The target was a DAGKc domain-containing protein from an Oscillospiraceae bacterium.

Target sequence: MLVYAIFCNIFNKIPLIKQKIHRKIGEKELRIMVFIVGGKSSRNGAERLFGSVFPKLDYIISENFAVINDPNTAVIVEDGADAEIKSALCVIADGDGGFCAFPDGIPLITCGVNPKSTVSFTSRSENGITLSLNRAIHTKNGITEPLEYPVKYLRGFSEFDYMAAFAASLLQ

Starting binder sequence: MADLTEEDIDILENPENYEELDGKAWKDGKKIRYSPVLINKKTKKKRIVVLKRDKETGEITLLFSAKIDEDGNIYLN

All structures and effects reported here were computed by modelling the complex, and none was measured.

## Design 1: strands 2 and 3

Asp28→Asn/Ser35→Phe weakened predicted binding. Asp28 had formed a salt bridge with target Arg31 and rested against target Lys56, whereas neutral Asn only grazed the lysine. Phe35 reached target Ile60, but the binder shifted, and the new hydrophobic contact may not have compensated for the lost charge pair.

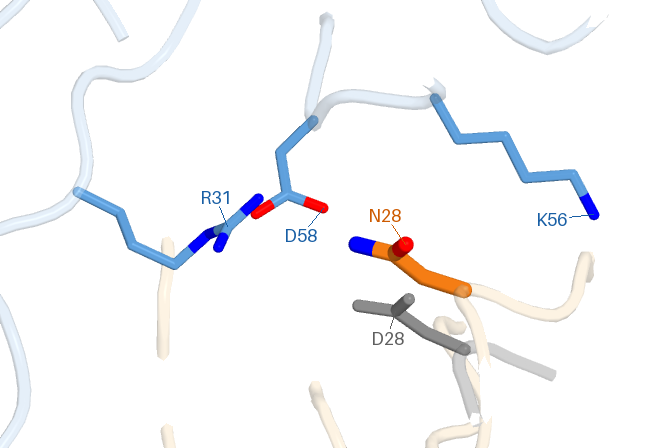
Asp28→Asn beside target Arg31, Lys56 and Asp58, with the old side chain gray, the new one orange and target residues blue. The close-ups each come from a single predicted structure, whose polar contacts are dashed; some don't hold up in repeat predictions, and the text doesn't count them.

## Design 2: two strands and a loop

After Ala25→Asn/Arg53→Gly/Asp71→Glu, modelled binding stayed about level with the running best, still the starting design. Gly53 gave up arginine's contact with target Ile10, Asn25 lost a faint contact around target Phe7, and position 71 still only brushed target Asn64. These contacts therefore appeared dispensable, and the mutations were not retained.

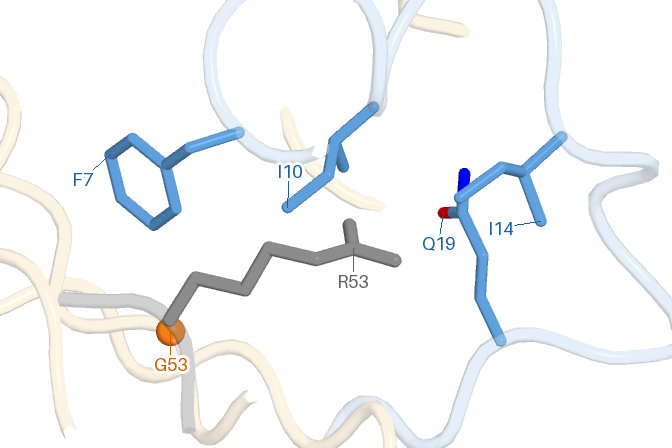
Arg53→Gly with target Phe7, Ile10, Ile14 and Gln19.

## Design 3: strands 5 and 7

Leu51→Lys/Ile74→Leu/Tyr75→Trp caused a large loss of predicted affinity, and the binder could not be placed reliably. Leu51 had lain against target Phe11, a poor partner for a charged residue. Ile74 had paired through its backbone with target Phe65 and Val67 while contacting target Phe35 and Ser62, and Tyr75 had covered target Val67. Any of the mutations could have been responsible.

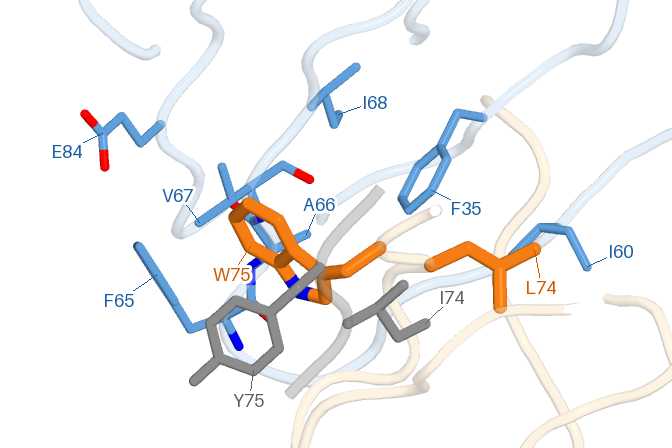
Ile74→Leu/Tyr75→Trp, overlaid on the earlier pose, near target Phe35, Phe65 and Val67.

## Design 4: a loop and the C-terminus

Comparing Asp22→Val/Asn77→Thr with the running best, the prediction favored the running best. Val22 gained a slight contact with target Tyr4, and Thr77 grazed target Asn69 as Asn had. The binder moved, but these marginal contacts did not explain the decline.

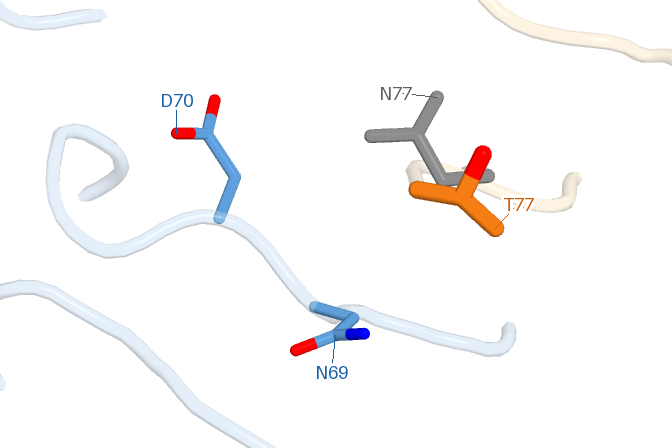
Asn77→Thr beside target Asn69 and Asp70.

## Design 5: positions 34, 52 and 77

Tyr34→Phe/Lys52→Arg/Asn77→Gln brought essentially no change in predicted binding and was set aside. Arg52 gained a salt bridge with target Glu29, while position 34 exchanged target Phe7, Cys8 and Phe11 for Ile10. Gln77 made only faint contacts. As the pose shifted, binder Pro15 and Leu51 lost hydrophobic partners, so gains and losses may have cancelled.

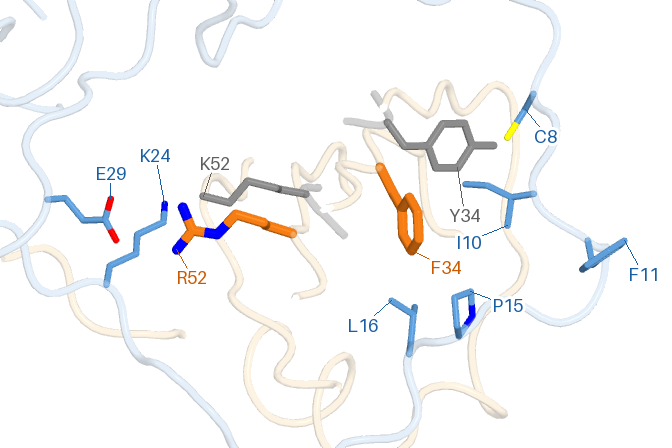
Tyr34→Phe/Lys52→Arg with target residues including Ile10, Phe11 and Glu29.

## Design 6: strands 3 and 7

Arg33→Lys/Ile74→Val greatly weakened predicted binding and left no dependable model of the complex. Arg33 had formed a salt bridge with target Asp58, and Ile74 had sat against target Phe35 and Ser62. Both substitutions were chemically conservative, and this design alone could not separate their effects.

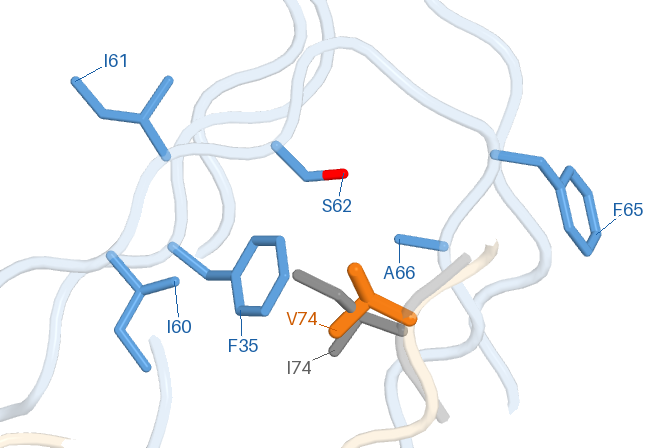
Ile74→Val near target Phe35, Ser62 and Phe65.

## Design 7: aromatic side chains

With Lys31→Tyr/Tyr34→Phe/Leu76→Phe, modelled binding rose sharply, and the variant became the running best. Phe76 preserved leucine's backbone hydrogen bonds to target Val67 and Asn69 and its contacts with target Phe35, Ile68 and Asp70, while also reaching Thr73. Neither Tyr31 nor Phe34 touched the target consistently, so better filling by the ring at position 76 was a plausible, though unisolated, explanation. The pose also changed, bringing binder Trp26 against target Arg31 and Leu57.

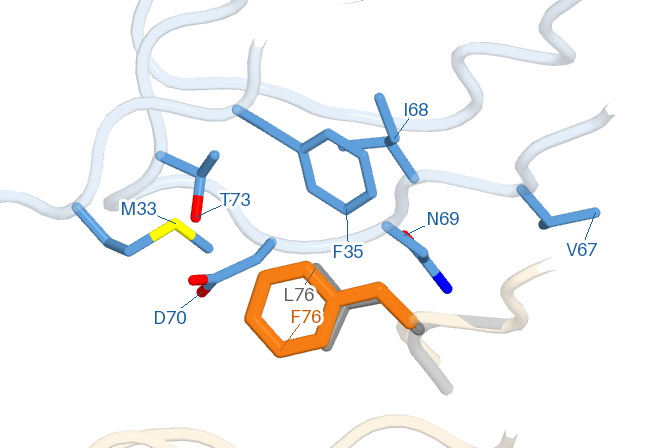
Leu76→Phe among target Phe35, Ile68, Asp70 and Thr73.

## Design 8: strand 6

Predicted affinity was gained through Ile60→Val/Phe64→Ala, and both mutations were carried forward. Binder Ile60 had only skimmed target Ile14 and His22, and Val made no persistent contact. Ala64 still reached target Met33, showing that this contact did not need a ring. Smaller side chains may have let the binder settle differently, but the contacts offered no clear explanation.

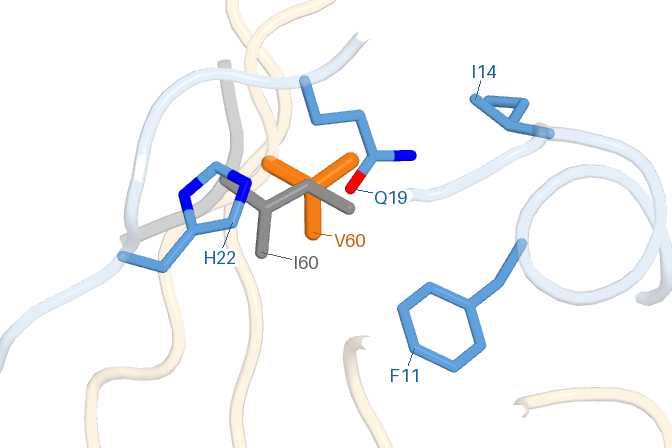
Ile60→Val with target Phe11, Ile14, Gln19 and His22.

## Design 9: positions 33, 76 and 77

Between Arg33→Lys/Phe76→Leu/Asn77→Glu and the running best, the computed advantage lay heavily with the latter. Arg33 had by now formed salt bridges with both target Glu29 and Asp58. Lys retained only the Asp58 bridge and remained near the like charge of target Arg31. Leu76 kept the contacts of Phe, while Glu77 lost asparagine's hydrogen bond to target Asn69.

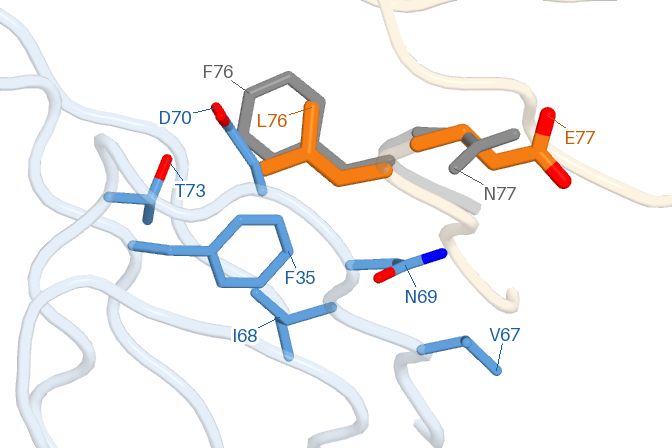
Phe76→Leu/Asn77→Glu near target Phe35, Asn69, Asp70 and Thr73.

## Design 10: helix 1 and strands 5 and 7

Leu12→Val/Arg53→Glu/Phe76→Ala was a severe regression in predicted binding, with no credible placement of the binder. Leu12 had scarcely met target Leu16, and Arg53 had rested on target Ile14. Alanine was probably too small to cover target Phe35, Asp70 and Thr73 as Phe76 had, although the charge reversal at position 53 could also have contributed.

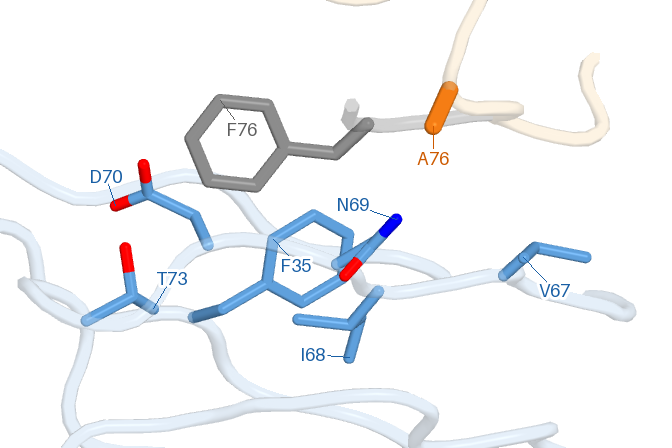
Phe76→Ala, overlaid on the earlier pose, near target Phe35, Asp70 and Thr73.

## Design 11: positions 33 and 77

Arg33→Lys/Asn77→Glu weakened predicted binding markedly. Again Lys33 lacked the bridge to target Glu29, and Glu77 touched target Asn69 without hydrogen bonding. Because Phe76 was intact, the loss seen in design 9 did not require Leu76. Arginine's broad guanidinium group may span the two target carboxylates better than lysine's single amine.

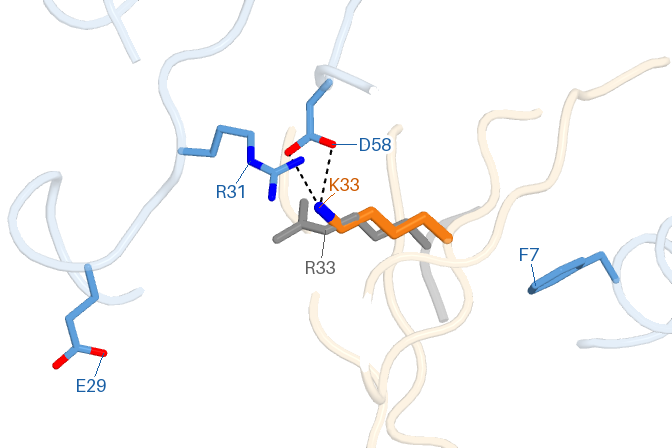
Arg33→Lys with target Phe7, Glu29, Arg31 and Asp58.

## Design 12: strands 1, 5 and 7

Following Glu20→Leu/Leu51→Glu/Phe76→Asp, modelled binding fell far below the running best, and the arrangement of the complex became uncertain. Glu20 had made only light contacts, around target Cys8. The other mutations put carboxylates where hydrophobic residues had met target Phe11 and Phe35. Burying those charges would be costly, and Asp76 might also have been repelled by target Asp70.

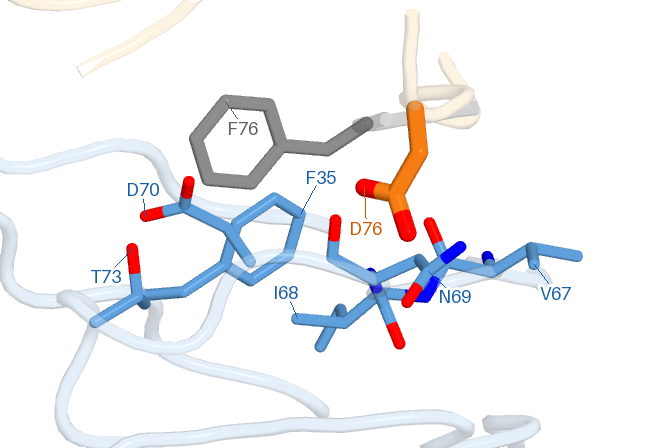
Phe76→Asp, overlaid on the earlier pose, near target Phe35, Asp70 and Thr73.

## Design 13: both termini and strand 7

As a result of Ala2→Lys/Ile74→Val/Asn77→Glu, predicted affinity increased, giving a new running best. Where Ala2 had been loosely engaged, Lys2 formed a salt bridge with target Asp70 and hydrogen bonds to the backbone of target Ile25 and Asn69. Glu77 paired with target Lys86, and Val74 maintained the contacts of Ile. The new charge pairs may have driven the gain. Since Val74 and Glu77 were tolerated here, Arg33→Lys became the likeliest cause of the losses in designs 6, 9 and 11, although it was never tested alone.

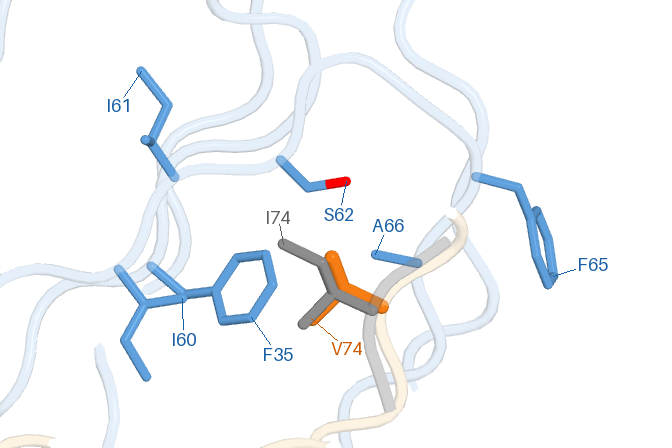
Ile74→Val beside target Phe35, Ser62 and Phe65.

## Design 14: a loop and strand 7

Set against Pro15→Val/Val74→Gln, the running best held a large advantage in predicted binding. Val15 kept proline's contact with target Phe11 and added Phe7. Gln74 retained the strand pairing and even hydrogen bonded to the backbone of target Ile61, but binder Lys2 lost its hydrogen bonds to the target backbone. A polar amide beside target Phe35 may have been unfavorable, as may the removal of a loop-stiffening proline.

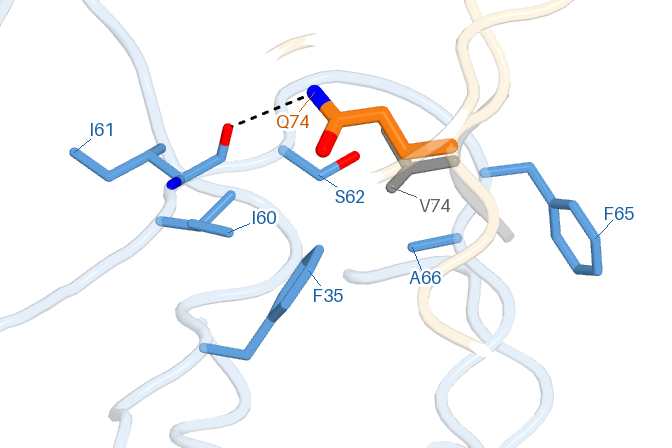
Val74→Gln near target Phe35, Ile61 and Ser62.

## Design 15: positions 3, 63 and 76

Asp3→Ser/Leu63→Ile/Phe76→Val was a regression from the running best in modelled binding. Ser3 lost the salt bridge to target Lys24, while Ile63 met target Glu29 as Leu had. Phe76 had contacted target Met33, Phe35, Ile60, Asp70 and Thr73, but Val reached only Phe35, despite intact backbone pairing. Both the lost charge pair and the reduced packing probably mattered.

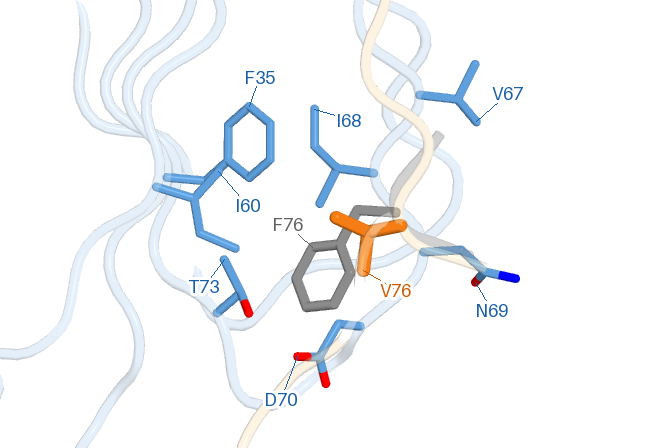
Phe76→Val among target Phe35, Ile60, Asp70 and Thr73.

## The resulting binder and the target's preferences

Design 13 was the best overall, with a confidently modelled interface and far stronger predicted binding than the start. It combined the mutations of designs 7, 8 and 13.

Final binder sequence: MKDLTEEDIDILENPENYEELDGKAWKDGKYIRFSPVLINKKTKKKRIVVLKRDKETGEVTLLASAKIDEDGNVYFE

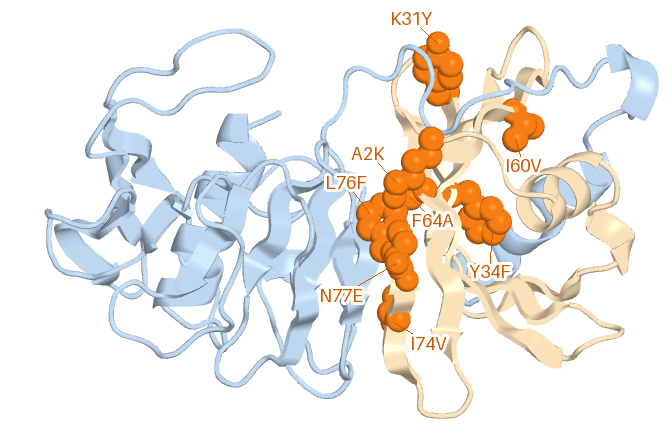
The final complex, with the target pale blue, the binder pale orange and side chains differing from the start as orange spheres.

The predictions favored a binder whose last strand paired with the target backbone from Phe65 to Asn69. On that strand, they favored a β-branched hydrophobic residue (Val or Ile) at position 74 and a large one, preferably Phe, at position 76, both against target Phe35. Around this core, they favored binder Arg33 between target Glu29 and Asp58, together with complementary charges: binder Lys2, Asp3, Asp28 and Glu77 facing target Asp70, Lys24, Arg31 and Lys86, respectively. Small residues sufficed at binder positions 60 and 64.

The predictions disfavored designs with Lys at position 33, a charge at position 51 near target Phe11, Gln at position 74, or a small or acidic residue at position 76. Because mutations were always combined, each of these preferences remained an inference.